The target was a DZANK-type domain-containing protein.

Target sequence: MVQAKKTAAYRVIAGPGGKRVFRFYCDISGELCCVTKSIRADAEDEALEIAWETEGRWAFDRCPQCGRYVSSAMFNINAERCLDCAPWENEYPVFCHHCGIRLKDPDAFFCPACGARLLVGGTEEEEGRTE

Starting minibinder sequence: SRMEIEENGVTLELTEEDEIILRNSKGEVLYRVSKPATKEAIEEMLDILEANGAIELMKIFLRAVKEVMGEDYEKFAPIFRRRLR

Predicted starting complex, target first:
């Protein structure tokens, strides 16, 4: 069972009048991904919920394996998991990077639908991955 | 609104009715995706976002579609994988 996190890593900047601004960061790289508008609320946890649900969460993908919230740069869209859980080099593709279909043969070198050479894990068999 | 985020003069909104609306800086609707959606509607929204240089909103659009389309997301997922790689 993946342990739930409520939000990505964050910092809060409190201002006058019960207003707060939140900054949300990628759980892997520490990249600042979202700075919210000023939010008026009676308590910080109430303000955090508003900040996350209306702005912050939309800047991240949640990894279903580890539960972390990560920027697009740290998310393997082909595996639908973060790069800590599914590094580009350590996994057979689940989806074609060119046309996006779900791949049925984990050993295929070419997409059956579009013919693109598939990006398999970073083994030495992939010597043709240079530009 | 469940979400309202701006990039490069365009604003992407997810309404409480699960509609996804794109507006220009004057507030005029540029495009709308409602349930049930077609693959053509998904492509058109992505085209408009890309034409406006709103690359982060394209990613947010994926997340909004995943949120509100449920099982139907899977038929759109190949489009997103192609467009957002």
């Amino acid at each position: 069972m993946v342990q739930a996190k409520k939000t990505a890593a964050y910092r809060v900047i409190a201002g006058p009048g019960g207003k707060r601004v939140f900054r949300f960061y990628c759980d892997i790289s520490g990249e600042l991904c979202c700075v919210t508008k000023s939010i008026r609320a009676d308590a910080e946890d109430e303000a955090l919920e508003i900040a996350w649900e209306t702005e912050g969460r939309w800047a991240f993908d949640r990894c279903p394996q580890c539960g972390r919230y990560v920027s697009s740069a740290m998310f393997n869209i082909n595996a639908e998991r973060c790069l800590d859980c599914a590094p580009w080099e350590n996994e057979y593709p689940v989806f074609c990077h060119h046309c996006g279909i779900r791949l049925k043969d984990p050993d295929a070198f070419f997409c059956p639908a579009c013919g693109a050479r598939l990006l398999v894990g970073g083994t030495e068999e992939e010597e043709g991955r240079t530009e | 609104s469940r979400m309202e985020i701006e990039e490069n003069g365009v604003t992407l909104e997810l309404t409480e009715e699960d509609e996804i609306i794109l507006r220009n800086s004057k507030g005029e609707v540029l495009y709308r995706v409602s349930k049930p959606a077609t693959k053509e509607a998904i492509e058109e929204m992505l085209d408009i976002l890309e034409a406006n240089g709103a690359i982060e909103l394209m990613k947010i659009f994926l997340r909004a579609v995943k949120e509100v389309m449920g099982e139907d997301y899977e038929k759109f997922a190949p489009i997103f994988r192609r467009r957002l790689r």

Every structure and outcome here was a computed prediction, unconfirmed by experiment.

Round 1 applied M3F+L14F+R63I+R81H to the starting binder, the first working design. Of the two, the working design was predicted to bind far better. Binder M3, L14 and R63 had rested against target W58, with R63 also forming hydrogen bonds and a salt bridge to target D61. The variant had no reliable pose, so no single edit could be blamed.

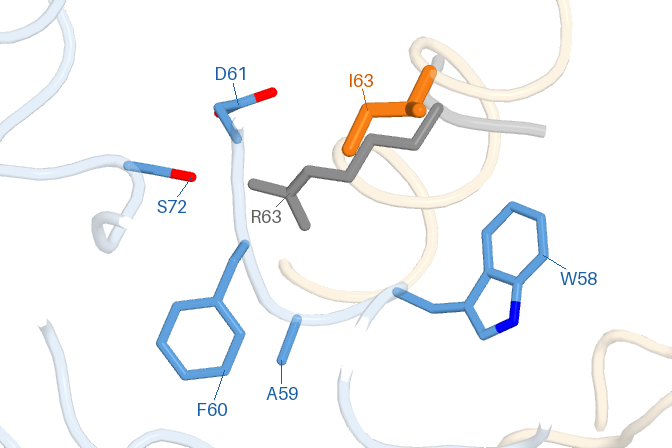
Binder R63I, overlaid on the earlier pose, with the old side chain gray, the new one orange and target W58, F60 and D61 blue. Dashes in these pictures mark polar contacts in a single prediction; the description keeps to bonds found in a majority of the models.

Round 2 tried R2D+I5F, and this variant was predicted to bind far less tightly than the working design. Aspartate might have relieved repulsion between binder R2 and target R57, while phenylalanine might have crowded target W58, which binder I5 had touched. Without a dependable pose, neither idea could be checked.

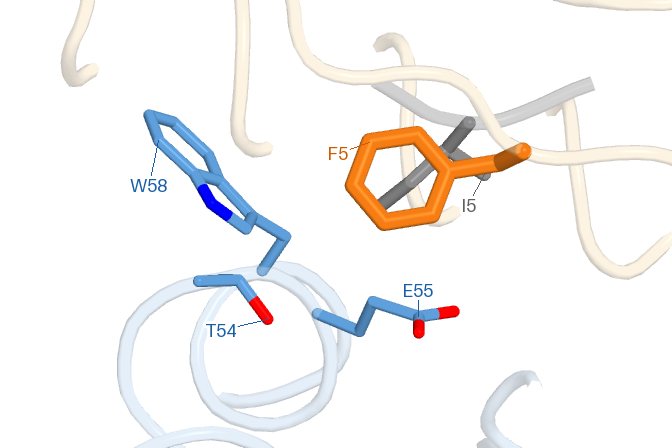
Binder I5F beside target T54, E55 and W58.

For V10L+L62R in round 3, the predicted verdict was strongly favorable. Binder position 10 made no lasting target contact with either side chain. Binder L62 had only grazed target I77, whereas R62 lay against it and formed salt bridges to target D61 and E80. Arginine's long stem and charged tip suit a hydrophobic spot flanked by acids, making L62R the likelier cause, though it was not tested alone. Binder R63 also gained packing against target D61, and binder L84 against target I77. Both edits entered the working design.

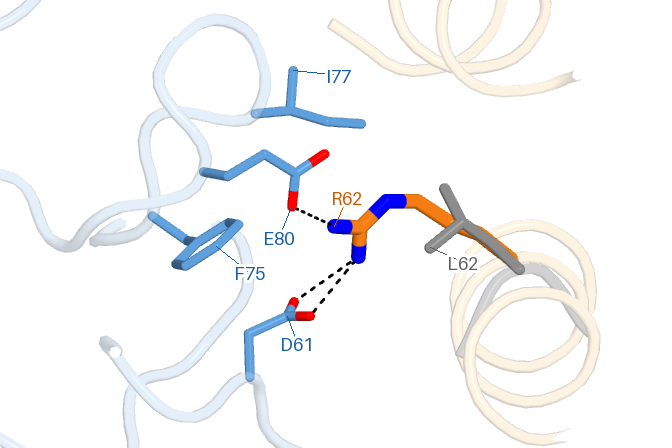
Binder L62R among target D61, F75, I77 and E80.

In round 4, R2K+R63K+M69Q+P78S yielded a binder expected to grip far less firmly than the working design. It could not be placed with confidence. Charge was preserved, but binder R63 had hydrogen-bonded to target S72 and the backbone of target W58 and F60, a network lysine probably could not reproduce.

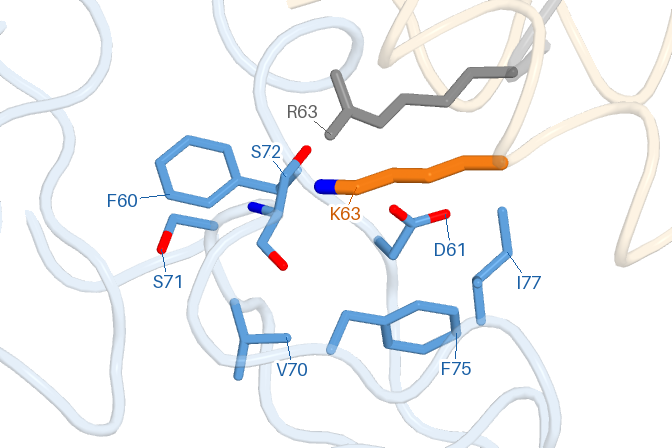
Binder R63K, overlaid on the earlier pose, near target F60, D61 and S72.

Round 5's R62M+E67D made the binder looser than the working design in the prediction. Binder D67 kept the salt bridge to target R57 and the contact with target W58. Binder M62, however, lost both salt bridges and only brushed target D61 and I77, while binder K66 lost its bridge to target E80. This suggested that position 62 needed charge as well as length.

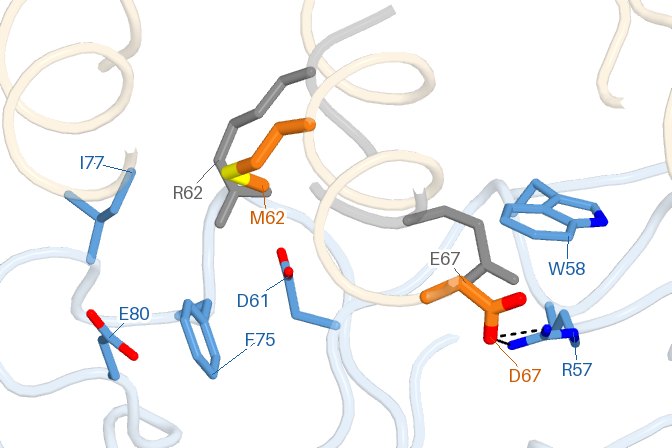
Binder R62M+E67D with target R57, W58, D61, I77 and E80.

The binder bearing R62H+E67W+F80I+R82H in round 6 was predicted to stick far worse than the working design. Binder H62, shorter and mostly neutral, bridged neither target acid. Binder W67 lay against target R57 and W58 but could not replace glutamate's charge. The lost salt bridges plausibly outweighed a new hydrogen bond from binder Y73 to target E80.

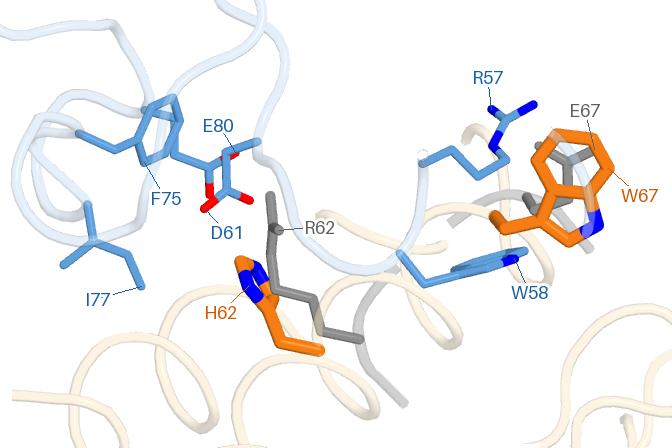
Binder R62H+E67W with target R57, W58, D61 and E80.

Round 7 set I60A+Y73E+P78L+R81Q against the working design, which was by far the better predicted binder. Binder A60 scarcely reached target W58, and binder E73 put negative charge near target E80. The pose shifted, and binder position 81 traded target I77 and N78 for F109. Any of these changes could have contributed.

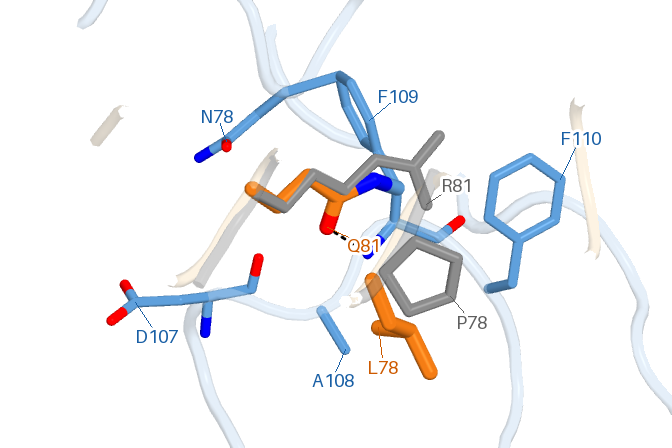
Binder R81Q+P78L near target N78, A108 and F109, with the old binder overlaid on the new pose.

Round 8's R2K+Y31A+R63K+P78S variant was computed to bind far less tightly than the working design. Binder K63 kept the hydrogen bond to the target W58 backbone but lost those to target F60 and S72, along with the bridge to target D61. Lysine's single amino group apparently could not replace arginine's broad guanidinium, which donates hydrogen bonds to several spread-out partners.

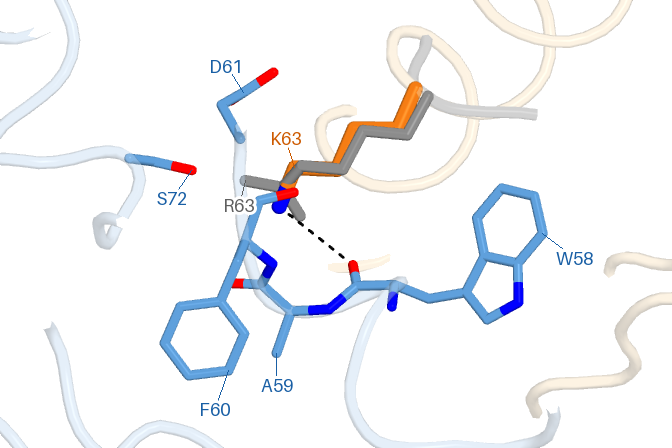
Binder R63K with target W58, F60, D61 and S72.

For I60L+R63Y in round 9, the predicted verdict was strongly unfavorable. Both original binder residues had pressed against target W58. Tyrosine removed the charge paired with target D61 and leucine changed the packing shape, but no trustworthy pose emerged to show what mattered.

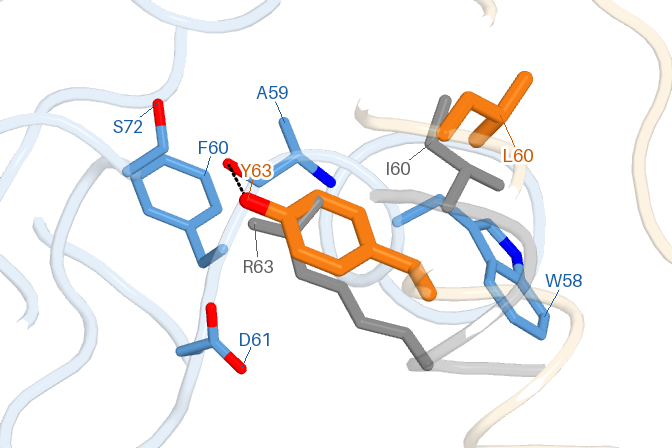
Binder R63Y+I60L near target W58, F60 and D61.

In round 10, K59E+R62L produced a binder modelled to grip far less firmly than the working design. Binder K59 had touched target S72, and binder R62 had bridged target D61 and E80. The variant's placement was uncertain, but removing two positive charges and adding a negative one probably suited this acidic patch poorly.

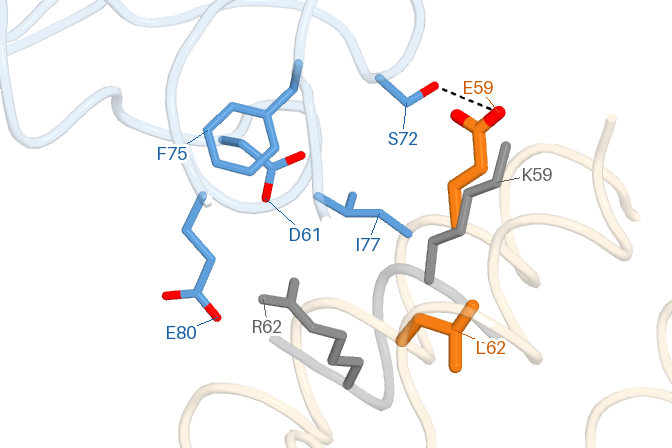
Binder R62L+K59E near target D61, S72, I77 and E80.

Round 11's R63K+R82K was predicted to make the binder far looser than the working design. Binder K63 again lost the salt bridge and most of arginine's hydrogen bonding, while binder position 82 lost contact with target H98. Both edits conserved charge, so charge alone seemed insufficient.

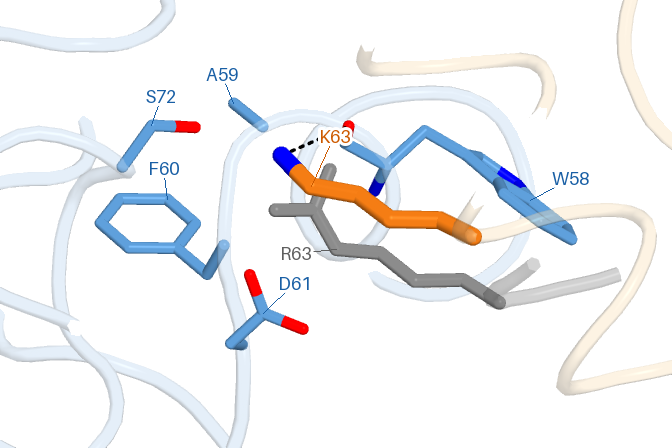
Binder R63K beside target W58, A59, F60 and D61.

With R63L+Y73R in round 12, the binder was expected to stick far worse than the working design. In a shifted pose, binder L63 still lay against target W58, F60 and D61, but without polar bonds. New salt bridges, from binder R73 to target E80 and binder K66 to target D61, apparently did not compensate.

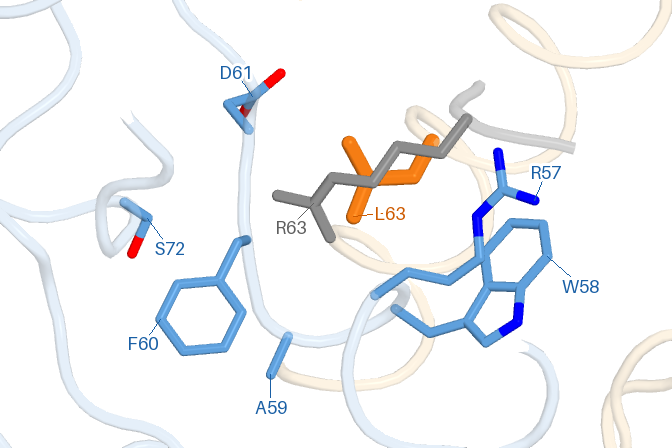
Binder R63L with target W58, F60 and D61.

Round 13 compared R63K+Y73F+R82T+R85H with the working design, and the prediction heavily favored the working design. Binder K63 showed the same reduced network. Binder positions 82 and 85 also let go of target H98 and W88, respectively, and binder I60 no longer packed against target W58, so the cost may have been shared.

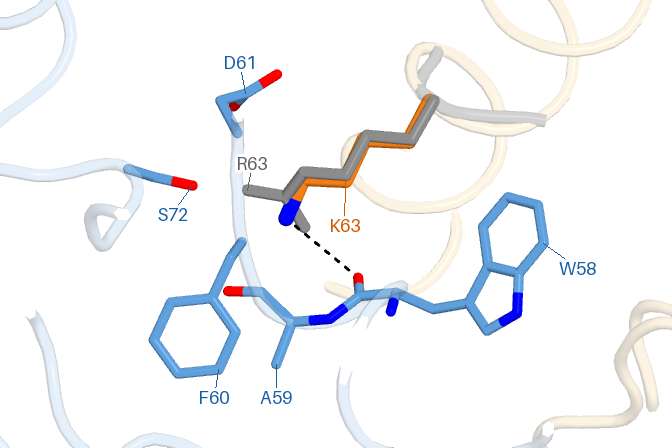
Binder R63K near target W58, D61 and S72.

Round 14's R62M+A64F+P78H+R81S variant was predicted to bind far less tightly than the working design. The edits removed the binder arginines that had contacted target I77 and added bulk at binder position 64, close to target W58. With no credible pose, lost contacts and crowding both remained possible explanations.

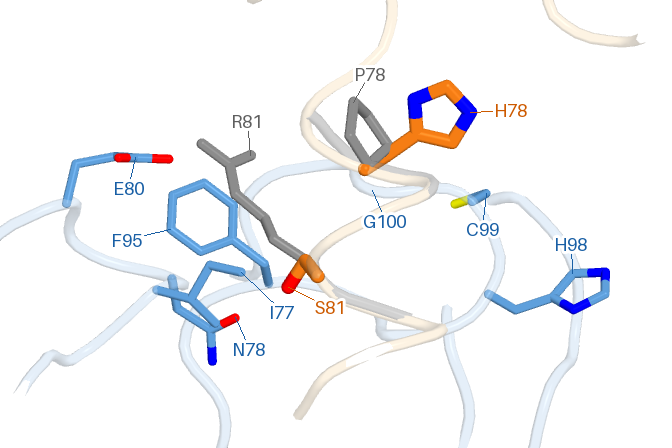
Binder R81S+P78H, overlaid on the earlier pose, near target I77, N78 and G100.

For E4K+I42V+E56K+R81K in round 15, the predicted verdict was neutral, and the working design stayed. Binder K81 preserved the packing against target I77 and N78 and added a hydrogen bond to the latter's backbone. The other edited residues made little or no target contact. Lysine thus seemed an adequate substitute where arginine had mainly supplied packing.

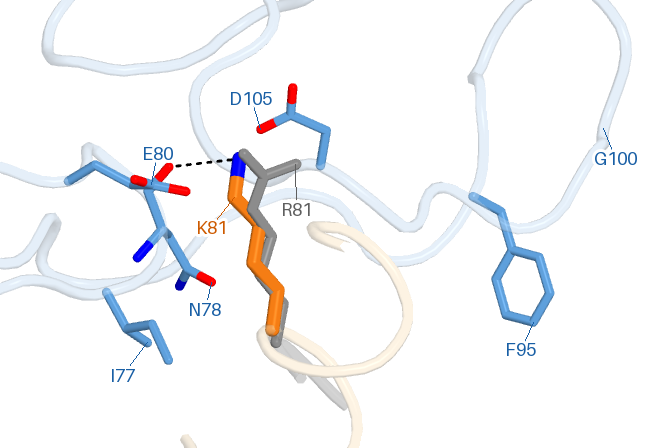
Binder R81K beside target I77, N78 and E80.

In round 16, R2V+M3L+A51E+R63K gave a far weaker predicted grip than the working design's. Binder V2 removed the positive charge near target R57, and binder L3 still touched target W58. However, binder K63 held only target W58, and binder I60 lost its packing on that ring, which probably outweighed any relief.

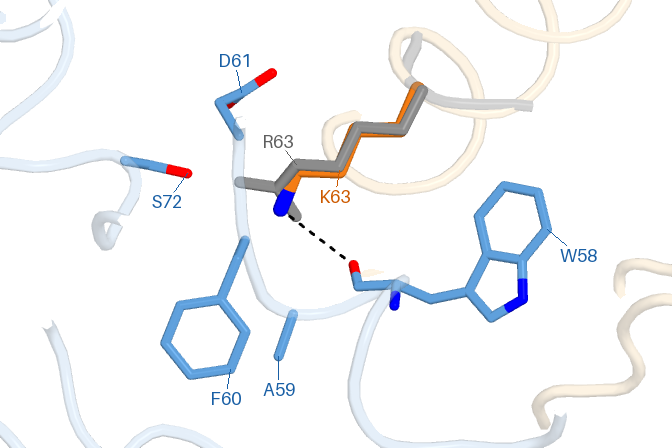
Binder R63K among target W58, A59, F60 and S72.

Round 17's R2V+M58L+R63K+L84A left the binder far looser than the working design in the prediction. Beyond the familiar losses at binder position 63, the small binder A84 hardly reached target I77. Binder R62 also lost its bridge to target E80, and binder I60 its packing on target W58, suggesting that both patches had weakened.

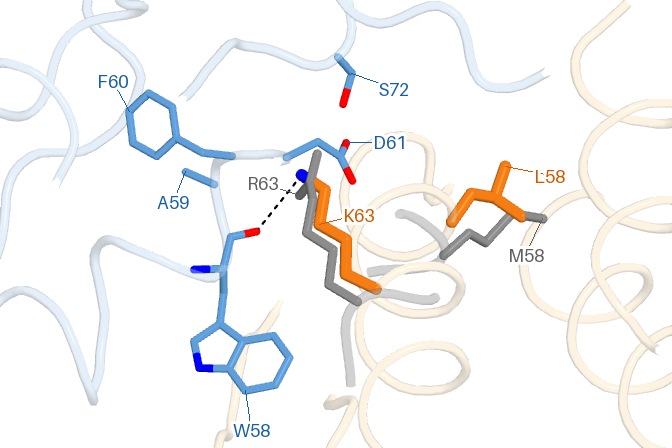
Binder R63K+M58L with target W58, F60, D61 and S72.

The binder carrying R63A+R85H in round 18 was computed to stick far worse than the working design. Binder A63, with only a methyl side chain, merely skimmed target W58, and binder H85 did not hold target W88. A new hydrogen bond from binder K59 to target S72 seemed too little to offset this.

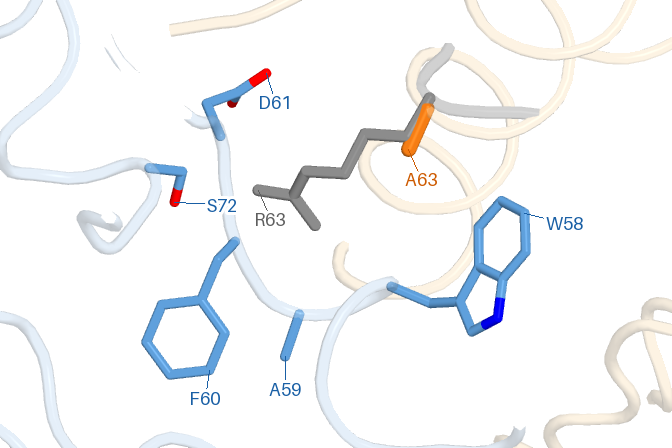
Binder R63A near target W58, F60, D61 and S72.

Round 19 tested D18G+A41S+D47N+K59H. Of the two, variant and working design, the better predicted binder was the variant. Binder H59 rested on target S72 as lysine had, and the other edited positions had no stable target contact before or after. The pose shifted, bringing binder E74 near the like-charged target E80. The contacts did not explain the gain, and all four edits were carried forward together.

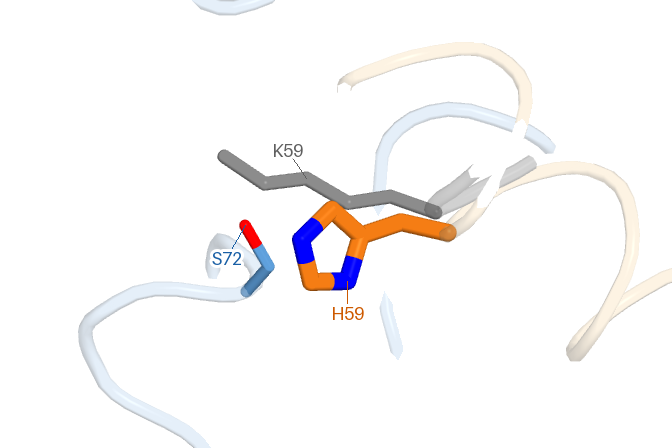
Binder K59H beside target S72.

The best design overall therefore carried V10L+D18G+A41S+D47N+K59H+L62R. It was predicted to bind far better than the start, with a confidently modelled interface.

Final sequence: SRMEIEENGLTLELTEEGEIILRNSKGEVLYRVSKPATKESIEEMLNILEANGAIELMHIFRRAVKEVMGEDYEKFAPIFRRRLR

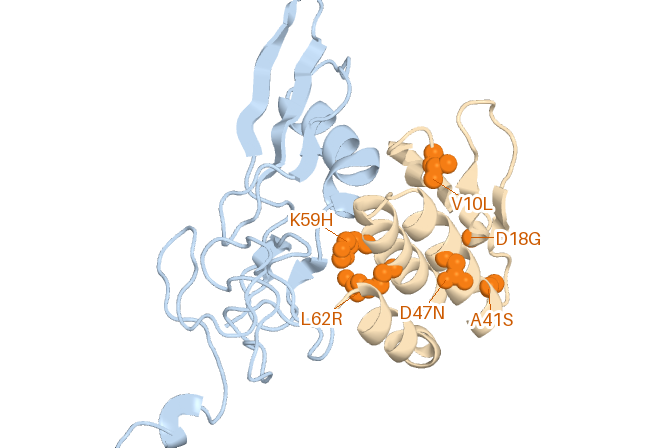
The final complex, with the target pale blue, the binder pale orange and side chains that differ from the start as orange spheres.

The predictions favored a binder whose second helix presented two arginines. Binder R63 bonded to the backbone of target W58 and F60 and paired with target D61. Every variant replacing it fared far worse, even with lysine, although each also carried other edits. Binder R62 lay on target I77 and bridged target D61 and E80, and variants with methionine, histidine or leucine there all fell behind.

Around this pair, the favored design covered target W58 with the hydrophobic binder residues M3, L14 and I60. It matched target R57 with an acid at binder position 67 and target E80 with binder K66, while binder H59 met target S72. Binder L84 and a long side chain at 81, arginine or lysine, packed against target I77, and binder R85 reached target W88. The predictions argued against combinations that shrank these packing residues, put bulky aromatics around target W58 or exchanged either central arginine for a residue offering only its charge or only its bulk.